A protein surface that mixes oily side chains with amides, charges and exposed backbone poses a double problem: a binder must cover the nonpolar parts while compensating the polar groups for the water they lose. Here that surface, made of helices and a loop, belonged to prefoldin subunit 4 from Agaricomycotina, and the binder was a nanobody. All structures and outcomes were computed predictions and may not reflect real binding.

Target sequence: MSLLPPEEEGDGVEVAWEDQQRINTFSKLNNRLSDIQDLLKAKNEEKEYYDDLSTELELADEDDPQPVMYKIGEAFFYLPLRDARRQLKGDLKKYEKEIEGLESKAEECEKGMKELKVLLYAKFGKQINLETTS

Starting nanobody: DVQLVESGGGLVQPGGSLRLSCAASGDIRSFIAMGWYRQAPGKQRELVATIYFNGRRYYADSVKGRFTISRDNAKNTVYLQMNSLRPEDTAVYYCNALRFESPEDLTLYWGQGTLVTVSS

A model of the two together, with the target as the first chain:
């Protein structure tokens, strides 16, 4: 049986159950935000293909339409210009909605973390040497 | 730029013991708290134990009496002694550390994790 002795610094600051809960919540939000940011990066990278194609299709000649190579999943298919434009409009809308949803969830995580940071700084900020160099 | 490196994971039979270590690249006395979280397949990462700058310790109910968190300031290392291990303790165990880098910058550092498997 060996318990570490109490540390010497920070004597006037009690760590309550509520403080533990705030730190745990901060850790969960931190992990969730990282996952959302990874998803956002992936979704934005996927959308780039369709954004570029949208620019190309704006210049396409409707009087002499050429088949359009269109990505569906991980495969490419040639589509008539009219069908490619219709599919592209739908796919861009889907990406925009998904990205906006993820951004909203990330903002909720960031807001919660900011609120917890204020509370934790009020409790612990004066006990910790913030002048430590990296 | 703090780095945390876990070690000590492995395969152990039910009822056995393991000691995890988390070596920090900086002075661990500068952190508000250091701790252990774990993540089983298909589940969310969950708190296991926390040790604060002043030595105060907290444990999840599921590990009280079986696990002990401790630290060695001279080695900049935090330990998790895990006794009476059960199959449900199987998870990747992550060390973390929390510190204000400035009044407006509260940073949470994570290690890469060490796998603990409790199986016969």
């Amino acid at each position: 049986m060996s318990l570490l002795p109490p540390e010497e610094e920070g004597d006037g600051v009690e760590v309550a159950w509520e403080d533990q809960q705030r730190i745990n919540t901060f850790s969960k939000l931190n992990n969730r935000l990282s996952d959302i940011q990874d998803l956002l990066k992936a979704k934005n990278e996927e959308k780039e293909y369709y954004d570029d194609l949208s620019t190309e299709l704006e210049l396409a000649d409707e009087d002499d339409p050429q088949p359009v190579m269109y990505k569906i999943g991980e495969a490419f298919f040639y589509l008539p210009l009219r069908d490619a434009r219709r599919q592209l409009k739908g796919d861009l809308k889907k990406y925009e909605k998904e990205i906006e949803g993820l951004e909203s969830k990330a903002e909720e995580c960031e807001k919660g973390m900011k609120e917890l940071k204020v509370l934790l700084y009020a409790k612990f900020g004066k006990q910790i040497n913030l002048e430590t160099t990296s | 730029d703090v780095q945390l490196v876990e070690s000590g994971g492995g395969l152990v039979q039910p009822g056995g013991s393991l000691r995890l270590s988390c070596a920090a690249s900086g002075d661990i006395r500068s952190f508000i708290a250091m701790g252990w979280y774990r993540q089983a397949p298909g589940k969310q990462r969950e708190l296991v134990a926390t040790i604060y700058f002043n030595g105060r310790r907290y444990y999840a109910d599921s590990v009280k009496g079986r696990f002990t968190i401790s630290r060695d300031n001279a080695k900049n290392t935090v330990y998790l002694q895990m006794n009476s291990l059960r199959p449900e303790d199987t998870a990747v165990y992550y060390c973390n550390a929390l510190r204000f880098e400035s009044p407006e910058d509260l940073t949470l550092y994570w290690g890469q994790g060490t796998l603990v498997t409790v199986s016969s």

Numbering ran sequentially along each chain, without an antibody scheme. Each step made one or two swaps in the reference, the best design so far. The first reference was the starting nanobody, for which no reliable binding pose emerged.

## Step 1: R56Q

Predicted binding after R56Q was better than that of the reference. A defined pose appeared, with Gln56, in the binder's CDR2 loop, resting against the target's Val15 and hydrogen bonding to its backbone. A neutral amide plausibly suited this exposed loop backbone, although arginine had no settled pose for comparison. This variant became the reference.

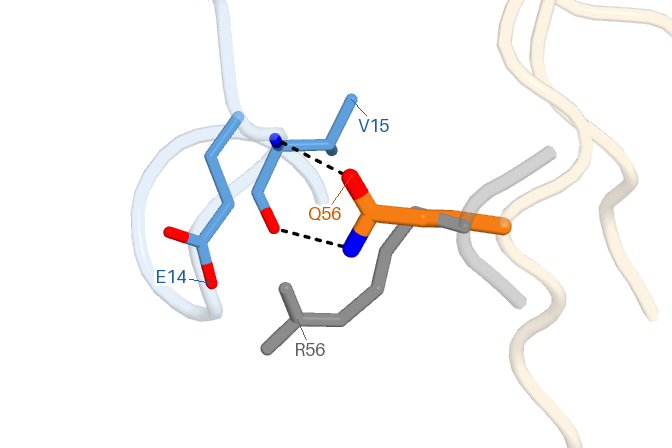
R56Q beside target Glu14 and Val15, with the old side chain in gray, the new one in orange and target residues in blue. The close-ups each come from a single predicted structure, whose polar contacts are dashed; the text follows the consensus of the predictions, so the two can differ.

## Step 2: Y52T

For Y52T, the prediction was impaired binding. Tyr52 of CDR2 had lain across the target's Val15, Gln20 and Ile23 and hydrogen bonded to Gln20. With threonine, the pose became uncertain. Threonine retained a hydroxyl but probably lacked the reach and broad face to span loop and helix, and Tyr52 stayed.

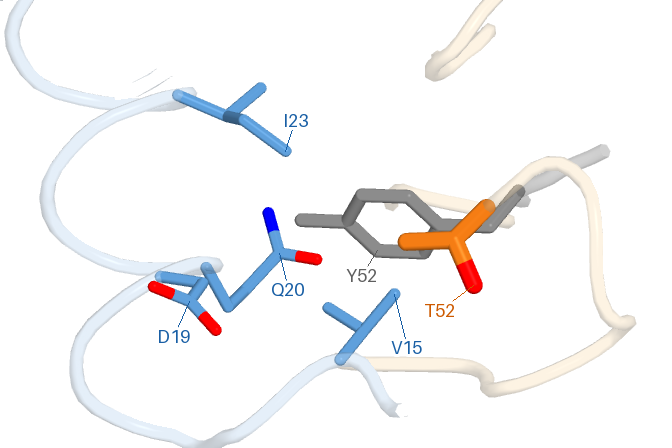
Y52T with target Val15, Gln20 and Ile23.

## Step 3: I32L+P103F

With I32L+P103F, engagement with the target was expected to be enhanced. In CDR1, Leu32 kept isoleucine's contacts with target Phe124 and Ile128 and added Ile23. In CDR3, Phe103 met target Tyr121, as proline had. The binder's Tyr58 gained packing and a backbone hydrogen bond at target Val15, and its Phe100 reached target Phe124, while its Phe53 left target Val13. Fuller nonpolar coverage may have helped, but neither swap could be credited alone. Both were carried forward.

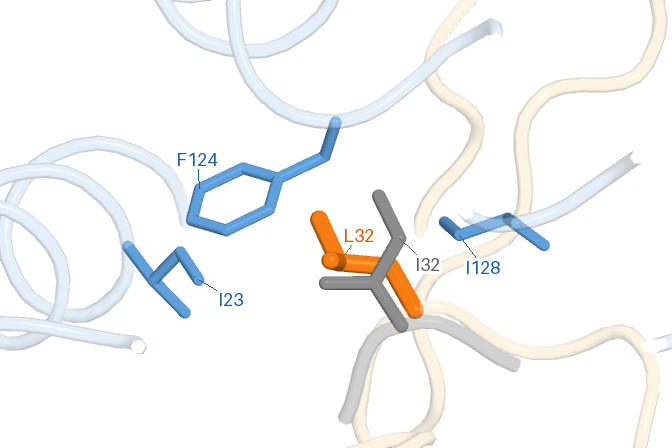
I32L among target Ile23, Phe124 and Ile128.

## Step 4: S30H+F53M

After S30H+F53M, modelled binding fell below that of the reference. Ser30 in CDR1 had sat against target Thr132, whereas histidine only grazed Ile128. Phe53 in CDR2 had covered target Phe124, Gln127, Ile128 and Glu131, of which methionine kept just Gln127 and Ile128. Either loss could have been responsible, and both swaps were dropped.

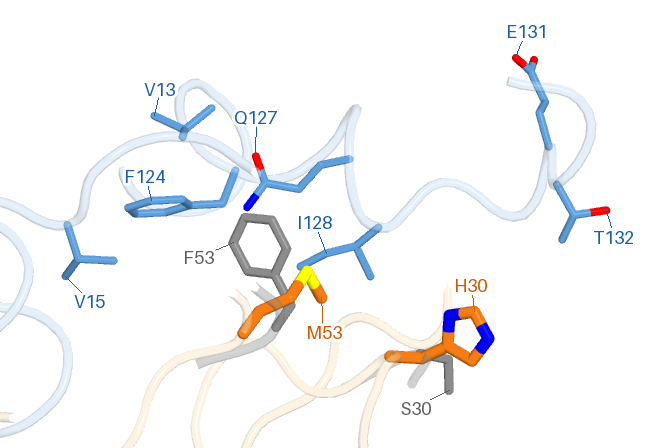
S30H+F53M near target Phe124, Gln127, Ile128, Glu131 and Thr132.

## Step 5: F53Y

The computed result for F53Y was essentially unaltered binding. Tyr53 still covered target Phe124 and Ile128, but exchanged Gln127 and Glu131 for Val15 and a hydrogen bond to the Val13 backbone. Meanwhile, the binder's Tyr52 lost its bond to target Gln20, and its Tyr58 let go of target Val15. The new hydrogen bond apparently only offset what was given up, so Phe53 remained.

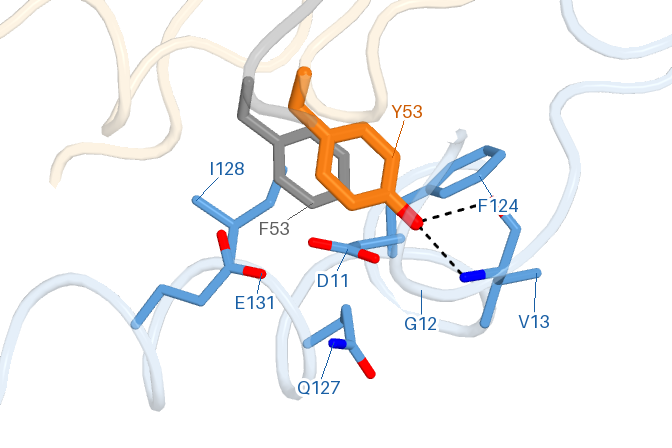
F53Y between target Val13, Phe124 and Ile128.

## Step 6: Y52L+Y58F

With Y52L+Y58F, predicted engagement was severely impaired. No dependable pose remained. Both CDR2 tyrosines had packed against target Val15 and Gln20, with Tyr52 bonding to Gln20 and Tyr58 to the Val15 backbone. Neither replacement had a hydroxyl, and leucine also lacked the ring. Step 2 made position 52 a suspect, though the pair could not be separated. The reference stood.

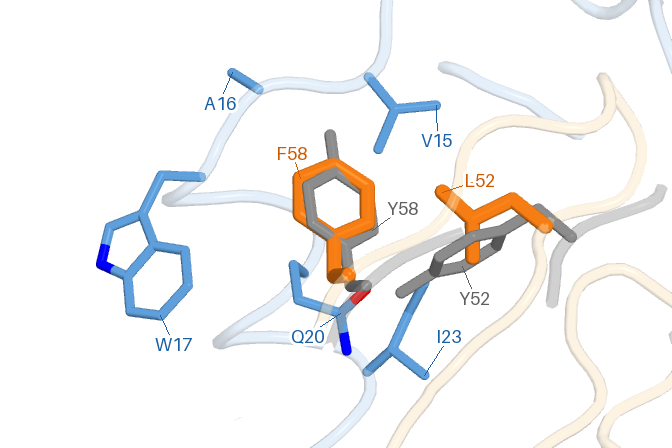
Y52L+Y58F beside target Val15, Gln20 and Ile23.

## Step 7: E104D

Binding after E104D was predicted to be worse than that of the reference. Glu104 in CDR3 had leaned on target Val118 and Tyr121, whereas aspartate merely brushed Lys117. The binder's Phe100 also lost target Phe124 and Gly125. Since the charge was unchanged, glutamate's extra methylene probably mattered for reach and packing. Glu104 was kept.

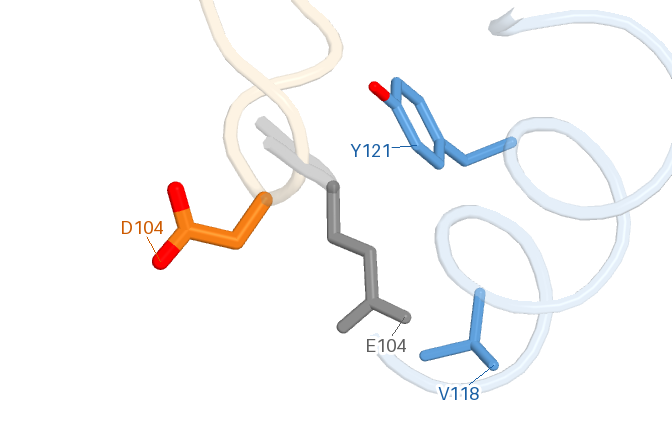
E104D near target Val118 and Tyr121.

## Step 8: Y58L+L106W

For Y58L+L106W, the calculation indicated weaker binding. Leu58 retained target Gln20 but lost both packing and hydrogen bonding at Val15. In CDR3, Trp106 added target Leu120 and Tyr121 to leucine's Phe26 and Lys117, and Phe103 gained target Val118. However, the binder's Tyr37, Tyr52 and Phe100 lost target Ser27, Ile23 and Leu120, respectively. The bulky indole may have displaced its neighbours, but its effect was not isolated. Neither swap was retained.

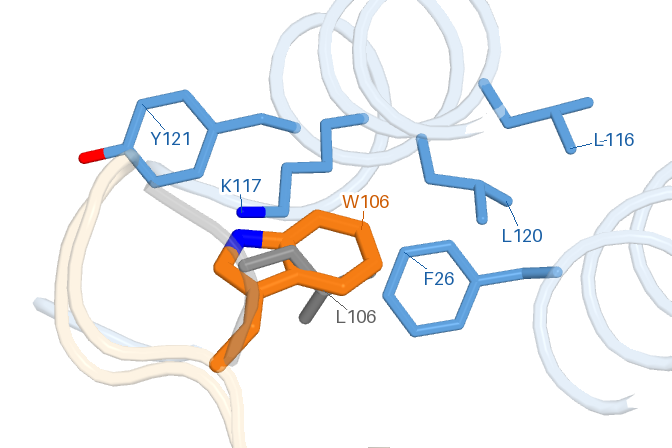
L106W among target Phe26, Lys117, Leu120 and Tyr121.

## Step 9: Q56V+F100K

With Q56V+F100K, engagement was expected to suffer greatly. The nanobody could no longer be placed with confidence. Gln56 had touched target Glu14 and Val15, making a backbone hydrogen bond that valine's side chain could not supply. Phe100 in CDR3 had covered target Leu120, Tyr121, Phe124, Gly125 and Ile128, a largely nonpolar patch where burying lysine's charge would be costly. Either swap might have sufficed, and both were discarded.

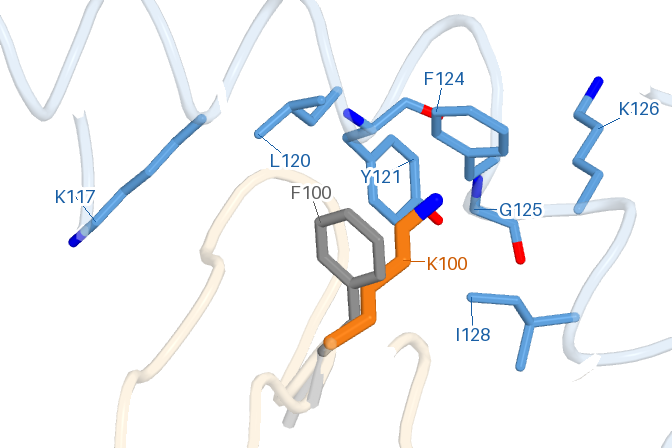
F100K, laid onto the earlier design's pose, with target Leu120, Tyr121, Phe124, Gly125 and Ile128.

## Step 10: Y58A+F103S

Modelled binding after Y58A+F103S surpassed that of the reference. Ala58 gave up tyrosine's hold on target Val15 and scarcely reached Gln20, while Ser103 still met target Tyr121. The pose shifted: the binder's Phe53 gained target Val15, its Tyr52 lost the bond to Gln20, and its Tyr37 lost Ser27 and a bond to Asn24. These contacts did not explain the gain, but neither removed ring was evidently essential. The pair entered the reference.

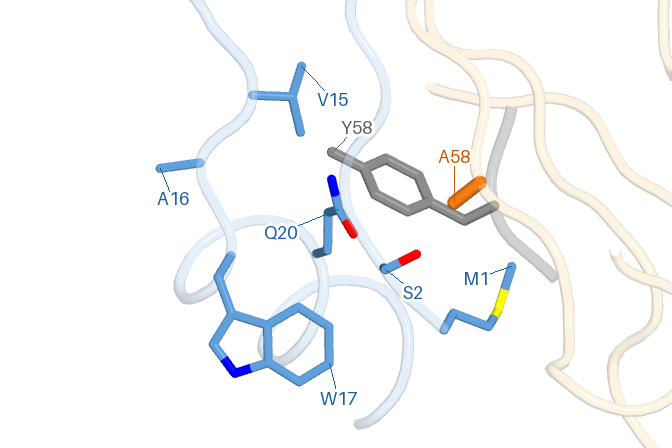
Y58A near target Val15, Trp17 and Gln20.

## Step 11: Y52L+F53N

The prediction for Y52L+F53N was greatly impaired binding, with no trustworthy pose. Tyr52 had covered target Val15, Gln20 and Ile23, and Phe53 had stretched from Val15 to Phe124, Gln127, Ile128 and Glu131. Removing both adjacent rings probably stripped CDR2 of much of its packing surface. Tyr52 no longer bonded to Gln20 in this reference, which hinted that its value lay in the ring. Both aromatics stayed.

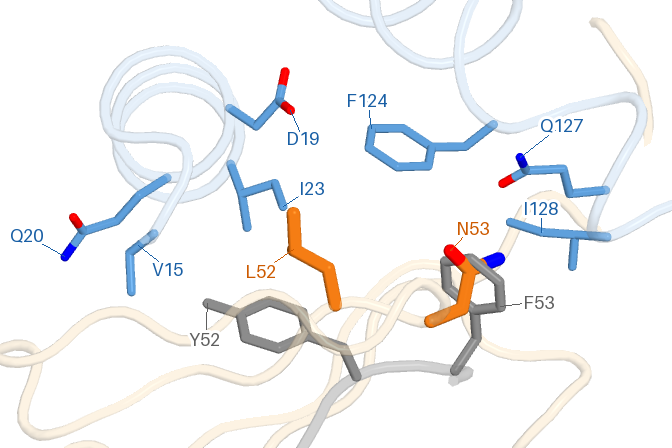
Y52L+F53N with target Val15, Gln20, Ile23, Phe124 and Ile128.

## Step 12: S103V

With S103V, engagement was predicted to be preserved. Valine touched target Tyr121 just as serine had, and the binder's Glu104 picked up target Val118. Proline, phenylalanine, serine and valine had all met Tyr121, suggesting an undemanding position. Ser103 was retained.

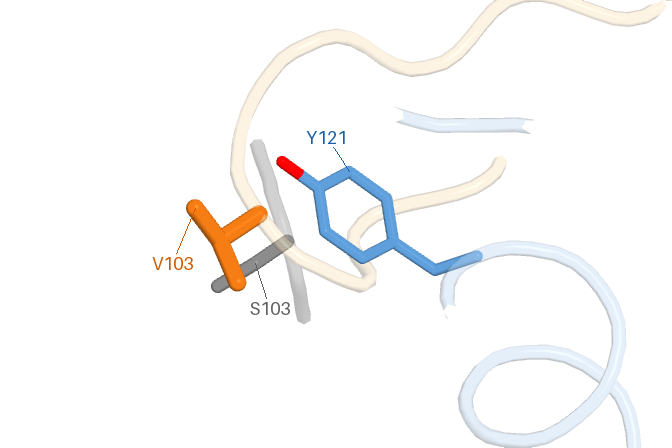
S103V beside target Tyr121.

## Step 13: N54L

After N54L, computed binding was poorer than that of the reference. Asn54 in CDR2 had hydrogen bonded to the target's Val13 backbone. Leucine packed against Val13 and Glu14 instead, and the binder's Gln56 also lost its bond to the Val15 backbone. Nonpolar contact was apparently a poor substitute for polar partners along this loop, and Asn54 stayed.

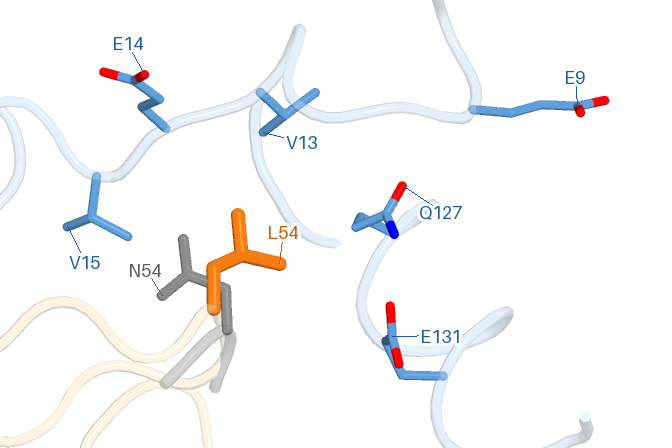
N54L along target Val13, Glu14 and Val15.

## Step 14: L32F+A58I

For L32F+A58I, the modelling showed little change in binding. Phe32 met the same target residues as leucine: Ile23, Phe124 and Ile128. Ile58 reached target Val15, Trp17 and Gln20, well beyond alanine's light touch. As the pose moved, the binder's Leu47 gained target Trp17 and Gln20, and its Tyr37 bonded to Asn24 again. In exchange, its Tyr52 left target Gln20, its Phe53 left Val15, and its Asn54 lost the Val13 bond. Gains and losses seemed to cancel, and the reference was unchanged.

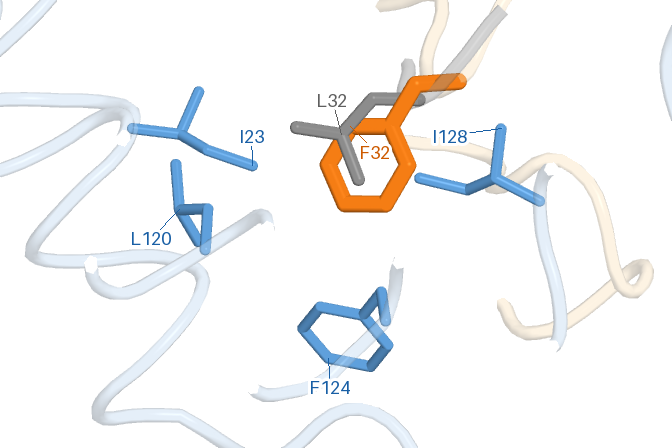
L32F among target Ile23, Phe124 and Ile128.

## Step 15: R57T

With R57T, engagement was expected to hold roughly steady. Neither side chain at this CDR2 position made a lasting contact with the target, which probably explained why removing a charge mattered so little. Arg57 remained.

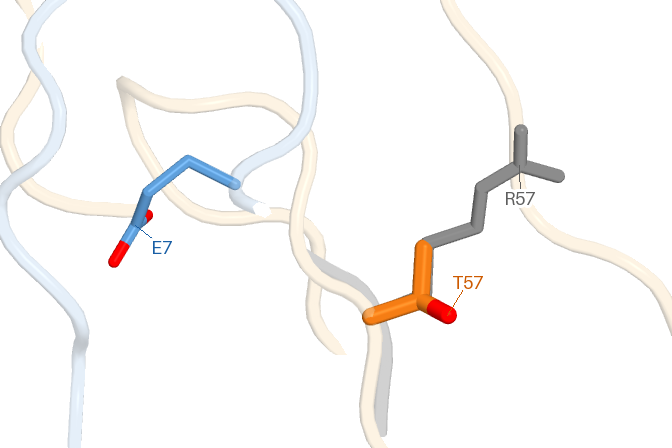
R57T shown with target Glu7.

## Step 16: L108V

Predicted binding after L108V was far better than that of the reference. Leu108 in CDR3 had rested on target Ser27 and Asn30, whereas valine sat on Phe26 and Asn30, and the binder's Leu98 lost Phe26. In the framework, Tyr37 regained target Ser27 and its hydrogen bond to Asn24, while Arg45 reached target Asn31. The shorter side chain plausibly let the framework settle against this helix. The swap was kept.

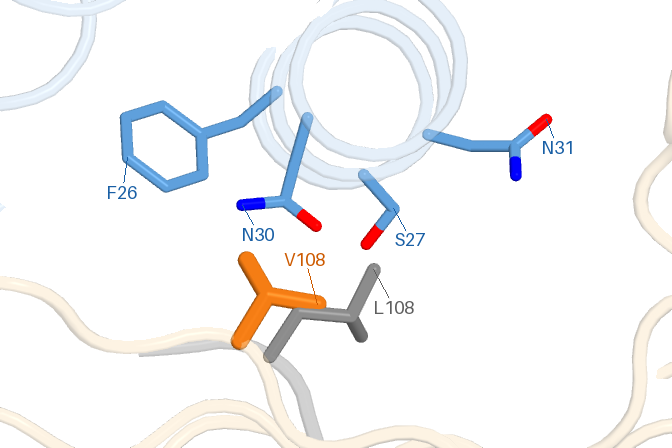
L108V against target Phe26, Ser27, Asn30 and Asn31.

## The final design

The best design overall came from step 16 and differed from the start by I32L+R56Q+Y58A+P103S+L108V. It had a confidently modelled interface and far better predicted binding than the starting nanobody.

Final sequence: DVQLVESGGGLVQPGGSLRLSCAASGDIRSFLAMGWYRQAPGKQRELVATIYFNGQRAYADSVKGRFTISRDNAKNTVYLQMNSLRPEDTAVYYCNALRFESSEDLTVYWGQGTLVTVSS

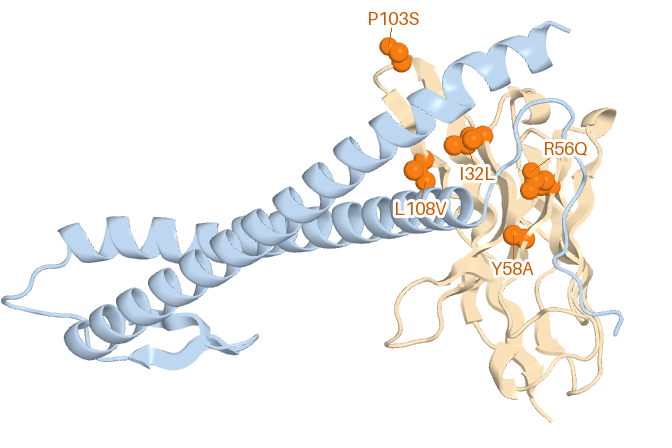
The final complex, with the target in pale blue, the binder in pale orange and side chains that differ from the start as orange spheres.

The predictions favored nonpolar cover for the target's Ile23, Leu120, Tyr121, Phe124 and Ile128, supplied by the binder's Leu32, Phe100 and an aromatic ring at position 53. They also favored Tyr52, spanning target Val15, Gln20 and Ile23. Along the target's loop they preferred amides, with the binder's Asn54 and Gln56 bonding to the backbone of Val13 and Val15.

In CDR3, the preference was for glutamate's length at 104 and a compact valine at 108, which shared target Phe26 with Leu106. The binder's Tyr37, Asn96 and Trp110 hydrogen bonded to target Asn24, Ser27 and Asn30, respectively, though none was varied. Binder positions 57 and 103 appeared tolerant, and 58 needed no large side chain.

The predictions argued against replacing Tyr52, putting leucine at 54 or shortening Glu104. Less certainly, because they came in paired swaps, they disfavored losing the ring at 53, a charge at 100 and extra bulk at 106.